Target, a shikimate kinase from Bacillaceae: MIYLIGFMGSGKSTIAGKLSDELNLPYIEMDKAIEEKEKMPISDMFAQFGETYFRKCETHLLKSINEESVVSTGGGVILKEENQDYLSTGTVVFLRASWNTIVSRLQNDQDRPLWKGDLTEKQAIFAVRQPIYESLAHQIIDVDNKSPEEIVNEIMARLKK

Starting binder, a 63-residue minibinder: MSFKERLFEAWFKILEEALKNVPDEEEREEFKKLFEEGFEEIPEGDFEGMVRFAAALLAAVMQ

Predicted structure:
Amino acid sequence: MIYLIGFMGSGKSTIAGKLSDELNLPYIEMDKAIEEKEKMPISDMFAQFGETYFRKCETHLLKSINEESVVSTGGGVILKEENQDYLSTGTVVFLRASWNTIVSRLQNDQDRPLWKGDLTEKQAIFAVRQPIYESLAHQIIDVDNKSPEEIVNEIMARLKK
Amino acid sequence: MSFKERLFEAWFKILEEALKNVPDEEEREEFKKLFEEGFEEIPEGDFEGMVRFAAALLAAVMQ
């Protein structure tokens, strides 16, 4: 099992997709899979059932993955200690982006409605999550100023060690 | 050190960096005390609570 962790906008889904092709492994995008199973957008889950409900769905999905896969995780998957224990049974790859890289990528993505509002709170959440991602990671990949191909090649090289 | 203690130290360093933009020394010291005392009150098993507390306090410093 290969898990990609990192903040939203770090490139997890793009890199996981390319990595799954290179390894000839199934690709799982957790947020999309949860939305498909629950038949509603994550934003509606938060509004109708609260964050705790979504985190339960997230843990349930994580536990249900039985085949060796490349998994793109949600940015908050690390928030439950049970999830951290589960992730650690596989290879955890942290895509580490600077705040400026995150802001730049998400400002150009009109499909991210949660990105509107006060960036101060999001920057605080970003900063607080970094030590947690770092503590879980088997690989830390700095993504600033690198192409997706360079990032995948770096991951592949470390997997062969 | 325990996992909670390592998180405290990492987050305290982040807090100290953010506090460089707070000119009033009494206010800086008050934020540090709020973090130390508030974080200590969070049970070892309440990881989500630790993260929410740290993020909220840091956001308040950054505003």

The site is a helical patch on the kinase, made up mostly of the stretch from T120 to I132, with L79 alongside. The binder meets it with two helices. From helix 1, A10, W11 and I14 cover the target's A127, V128, P131 and I132. From helix 3, F47 and V51 lie against the target's L79, while A54, A55, L58, A59 and M62 follow the target helix from V128 back to T120, where the binder's terminal Q63 rests.

All structures and outcomes here are computed, and none is measured. Each design is made from the baseline, the best design so far, and compared with it. Replacements are always in the binder.

The first design, M62→I, ranks worse than the starting binder. Near the end of helix 3, M62 lies across the target's T120, Q123 and A124. Isoleucine keeps T120 and A124 but no longer reaches Q123. Both side chains are hydrophobic, so the likely difference is shape: methionine is long and flexible enough to drape over a helix surface, whereas isoleucine branches close to the backbone.

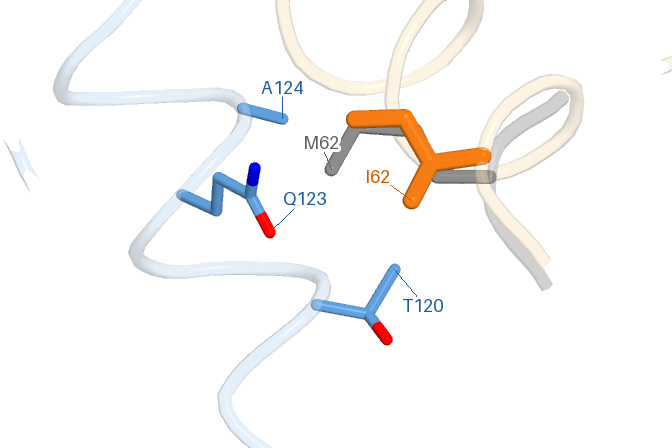
M62→I beside the target's T120, Q123 and A124, with the old side chain in gray, the new one in orange and target residues in blue. Only one of the repeated predictions is pictured each time, with dashes for its possible hydrogen bonds; the text counts only contacts that most of the models share.

With I14→A, in helix 1, predicted affinity falls. The isoleucine rests on the target's A127 and P131, and alanine makes no lasting contact at all. The binder's M62 also loses touch with T120. A single methyl group is probably too short to cross the gap here, leaving a nonpolar part of the target uncovered.

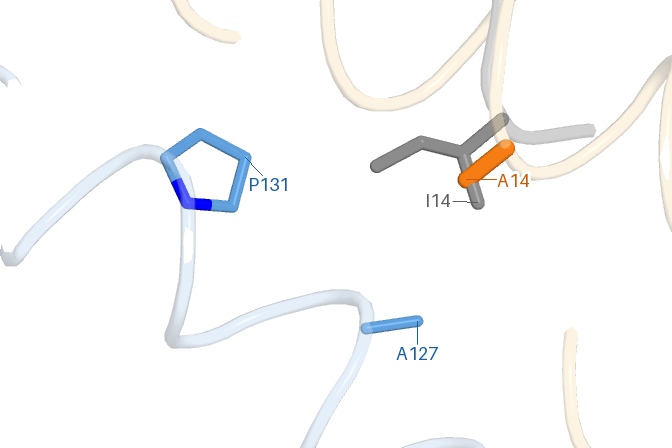
I14→A, shown with the target's A127 and P131.

A55→L leaves the ranking about where it is, so the baseline stays. In the middle of helix 3, alanine touches the target's I125, and leucine extends this to A124 and V128. Elsewhere, though, the binder's V51 comes off L79, L58 off A124 and M62 off T120. The larger side chain seems to gain its contacts at its neighbours' expense, which is why a replacement has to be judged across the whole interface.

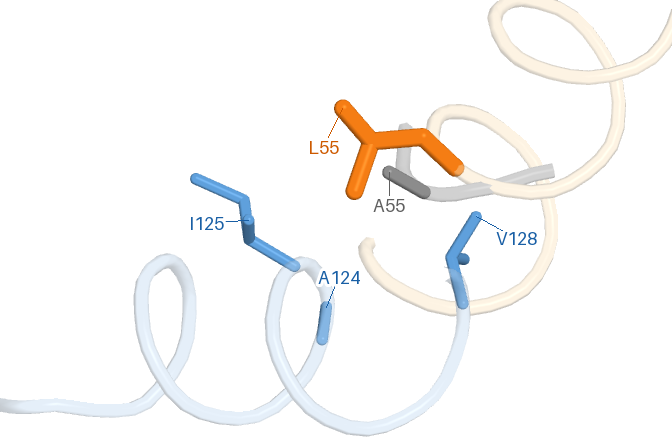
A55→L among the target's A124, I125 and V128.

Predicted affinity is essentially unchanged by L7→H. This helix 1 leucine only grazes the target's I132, while histidine settles against it. The binder's F3 also comes onto I132, and V51 onto V128, but F47 leaves I132. The contacts appear to be redistributed with no net benefit, and leucine is retained.

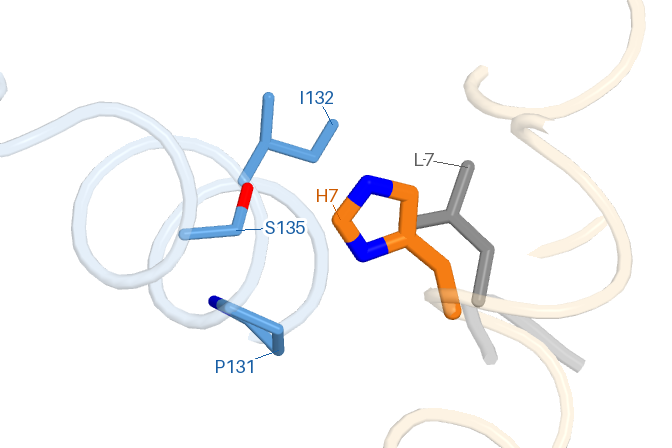
L7→H near the target's P131, I132 and S135.

The design carrying L58→Y ranks far worse. L58, in helix 3, sits on the target's A124. Tyrosine keeps that contact and adds A127, so lost contacts cannot be the explanation. An alanine on the target lets the two helices approach closely, and a rigid ring tipped with a hydroxyl may fit that space poorly.

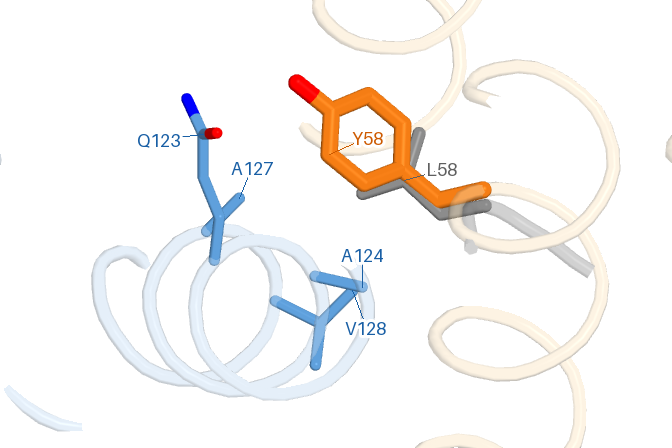
L58→Y facing the target's Q123, A124, A127 and V128.

Back in helix 1, L7→F brings a large fall in predicted affinity. Phenylalanine rests on the target's I132, which leucine only brushes. Histidine makes the same contact without penalty, so the contacts do not explain this result. The somewhat larger ring may be harder to accommodate, but that is a guess.

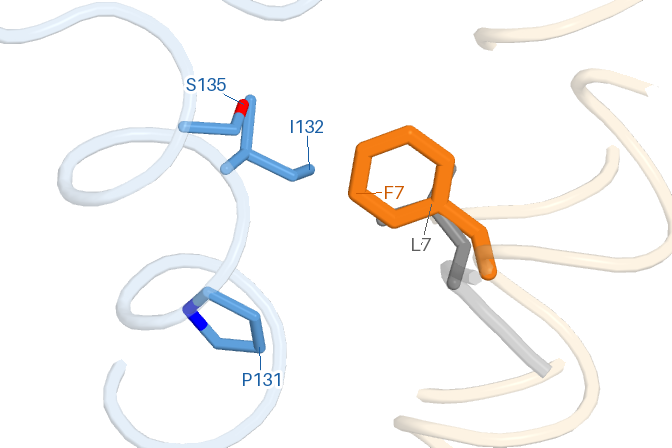
L7→F, drawn with the target's P131, I132 and S135.

L58→S ranks far below the baseline. Where leucine lies against the target's A124, the serine design has no reliably predicted binding arrangement, so its contacts cannot be read. A small polar side chain presumably gives up hydrophobic packing that holds helix 3 in place. Taken with the tyrosine result, this suggests that position 58 needs a nonpolar side chain of about leucine's size.

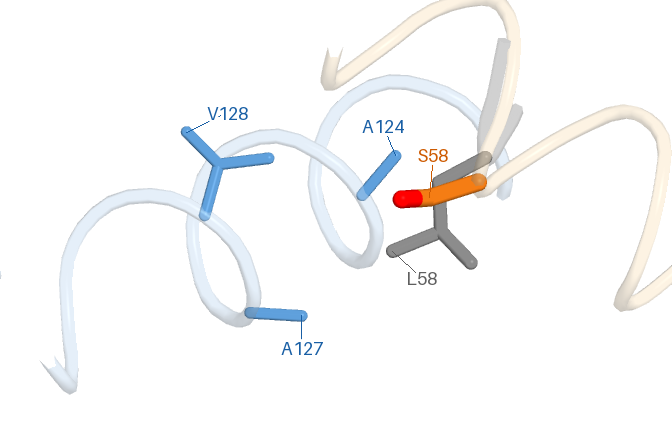
L58→S with the target's A124, A127 and V128.

At the binder's C-terminus, Q63→Y lowers predicted affinity. Glutamine, just past the end of helix 3, leans on the target's T120, and tyrosine hardly reaches it. This edge of the site is polar, and a flexible amide plausibly suits it better than an aromatic ring that finds little to lie against.

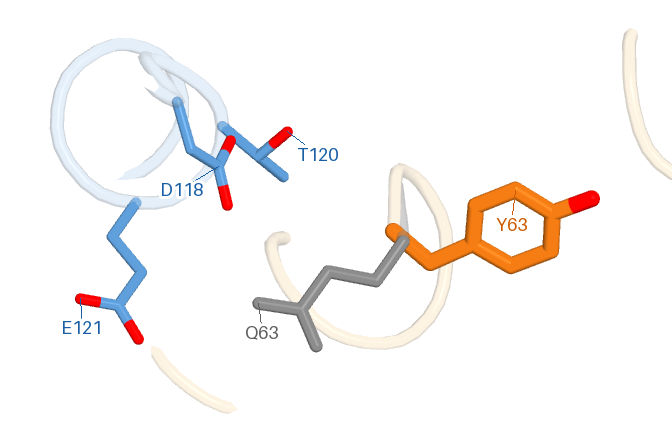
Q63→Y near the target's D118, T120 and E121.

A10→M also ranks worse. Alanine in helix 1 already touches the target's P131, and methionine touches the same residue without finding another partner. The contacts offer no clear cause. One possibility is that a methyl group fills the space adequately, so a longer chain gives up freedom of movement for little return.

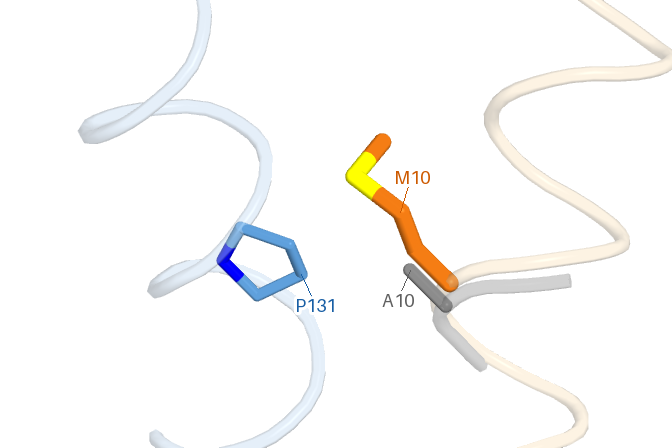
A10→M opposite the target's P131.

Predicted affinity falls with W11→F. This helix 1 tryptophan lies on the target's V128 and I132, and it donates a hydrogen bond to the backbone of V128. Phenylalanine has no donor in its side chain and keeps only the packing on V128. It may suffer from remaining a bulky ring while giving up the interactions that compensate for tryptophan's bulk.

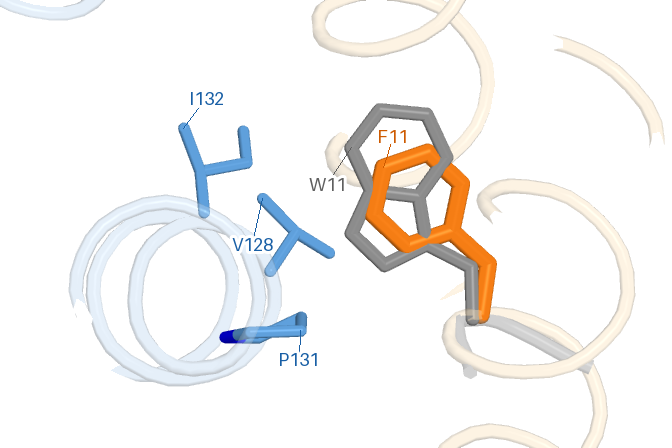
W11→F beside the target's V128, P131 and I132.

At the same position, W11→Q ranks better and becomes the new baseline. Glutamine's amide preserves the hydrogen bond to the target's V128 backbone, and the side chain still packs against V128, though it no longer reaches I132. Around it, the binder's F3 moves onto I132 as F47 leaves it, and A55 gains A124. Since phenylalanine and glutamine both lose I132, that loss alone does not decide the outcome. A slimmer side chain may let the binder settle more comfortably, with the hydrogen bond perhaps helping.

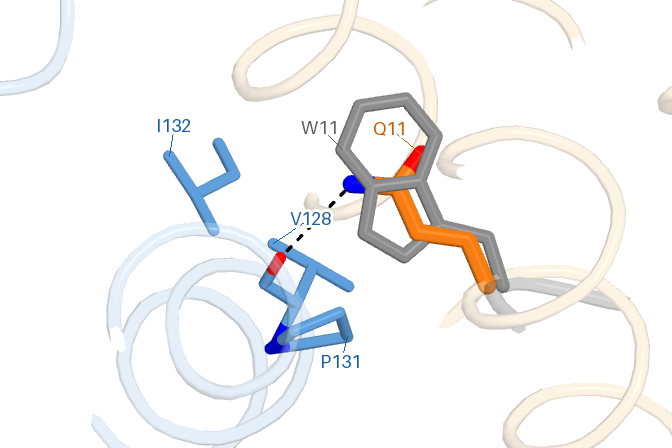
W11→Q with the target's V128, P131 and I132.

On the baseline that now carries Q11, F3→R raises predicted affinity, and it too is carried forward. Near the start of helix 1, phenylalanine lies against the target's I132. Arginine instead runs alongside E81 and forms salt bridges with E81 and D85, while the binder's F47 returns to I132. The likely gain is charge complementarity: a long, positive side chain reaches acidic residues next to the hydrophobic patch, and another binder residue covers the spot it vacates.

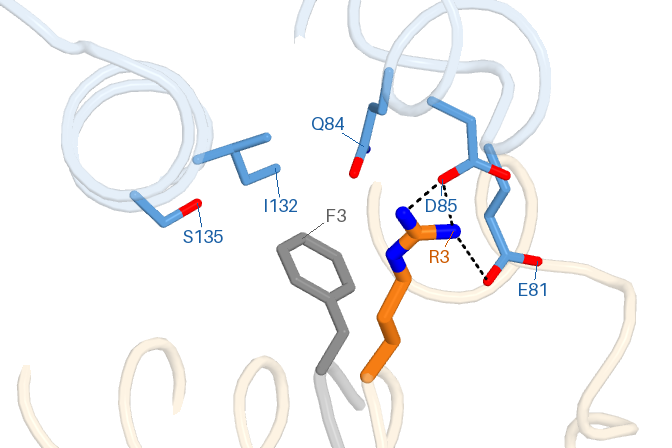
F3→R, shown with the target's E81, Q84, D85, I132 and S135.

I14→V ranks about level with the baseline, now carrying R3 and Q11, and is not kept. Valine holds both of isoleucine's partners on the target, A127 and P131, although the binder's E48 loses a contact with L79. Set beside the alanine result, this suggests that position 14 can spare one carbon as long as a branched hydrophobic group still reaches the target.

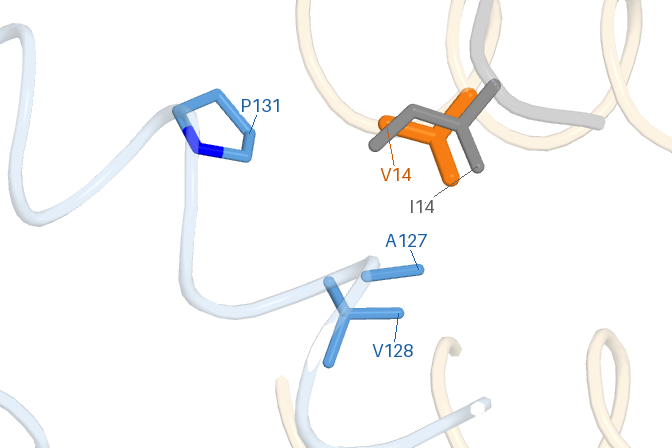
I14→V against the target's A127, V128 and P131.

V51→T makes no appreciable difference to predicted affinity, so valine stays. In the current baseline, this helix 3 residue touches the target's L79 and I132. Threonine keeps only L79, and the binder's F47 also loses I132. Threonine has nearly the shape of valine, with a hydroxyl in place of a methyl, and that resemblance may be enough to preserve the packing that matters.

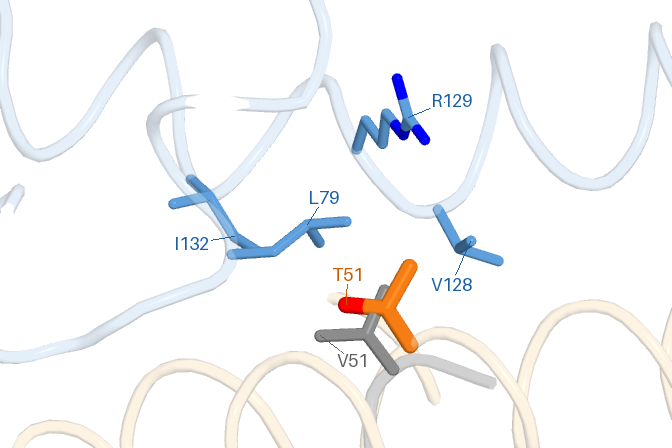
V51→T among the target's L79, V128, R129 and I132.

With A55→F, the design ranks far worse. Alanine here fits against the target's I125 and V128. Phenylalanine keeps I125, loses V128 and picks up E121 and A124. Along helix 3, the binder's F47 and E48 both lose L79, and A59 loses E121. The ring probably wedges the helix out of position. Leucine, tested on an earlier baseline, also displaces its neighbours but breaks even, so the room for extra bulk appears limited.

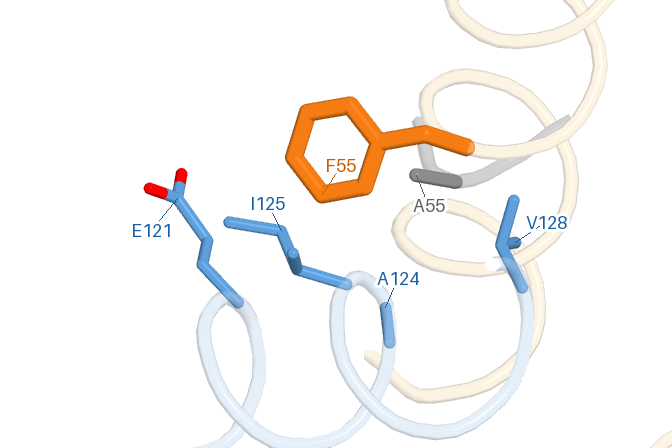
A55→F facing the target's E121, A124, I125 and V128.

Made together, R6→K, Q11→I and K33→R raise predicted affinity, and all three are kept. Position 6 in helix 1 and position 33 in helix 2 stay positively charged, and neither has a stable target contact before or after. Isoleucine at 11 gives up the hydrogen bond to the target's V128 backbone but keeps the packing on V128, a natural partner for an aliphatic side chain. The binder's R3 gains Q84 and V51 gains V128, while E48 loses its packing on L79. Position 11 is the only one of the three touching the target, but the gain cannot be assigned to any single replacement. The result does show that a design can rank well without that hydrogen bond.

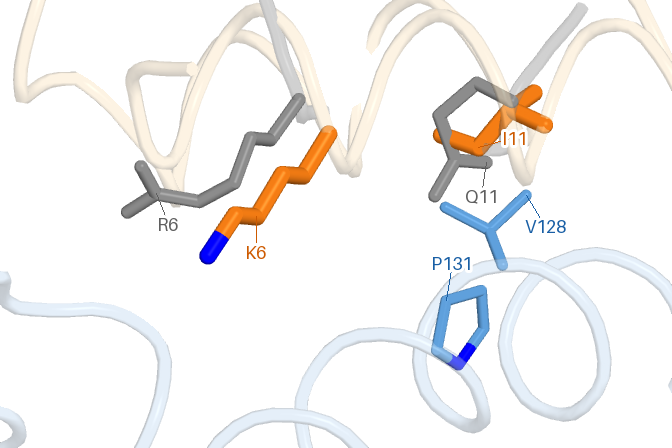
Q11→I and R6→K, shown with the target's V128 and P131.

This design is the best overall. It differs from the start by F3→R, R6→K, W11→I and K33→R, ranks far better, and has a confidently predicted interface.

Final binder: MSRKEKLFEAIFKILEEALKNVPDEEEREEFKRLFEEGFEEIPEGDFEGMVRFAAALLAAVMQ

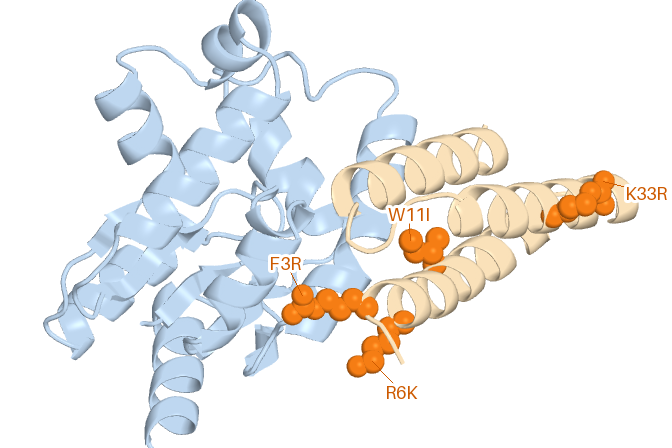
The final complex, with the target in pale blue, the binder in pale orange and the side chains that differ from the start as orange spheres.

For this target, the predictions favor closely fitted nonpolar side chains along the helix from A124 to I132, with a positive charge reaching the acidic edge. On binder helix 1, that means arginine at 3 for the target's E81 and D85, alanine at 10 against P131, and isoleucine or valine at 14 over A127 and P131. Position 11, on V128, does well with glutamine or, in the final combination, isoleucine. Position 7 takes leucine or histidine.

On helix 3, the predictions favor a small residue at 55, leucine at 58 on the target's A124, and methionine at 62 spanning T120, Q123 and A124, followed by glutamine at 63. Valine or threonine serves at 51, against L79. The binder's F47, A54 and A59 also form part of the interface but are untested, as is E48, which makes a backbone hydrogen bond with L79 yet lies near the like charge of the target's E51.

The predictions weigh most heavily against aromatic rings at 7, 55 and 58, and against serine at 58. They also disfavor alanine at 14, methionine at 10, phenylalanine at 11, isoleucine at 62 and tyrosine at 63. On this surface, a side chain that touches more of the target is often no improvement, and the favored one fills its space while leaving its neighbours in place.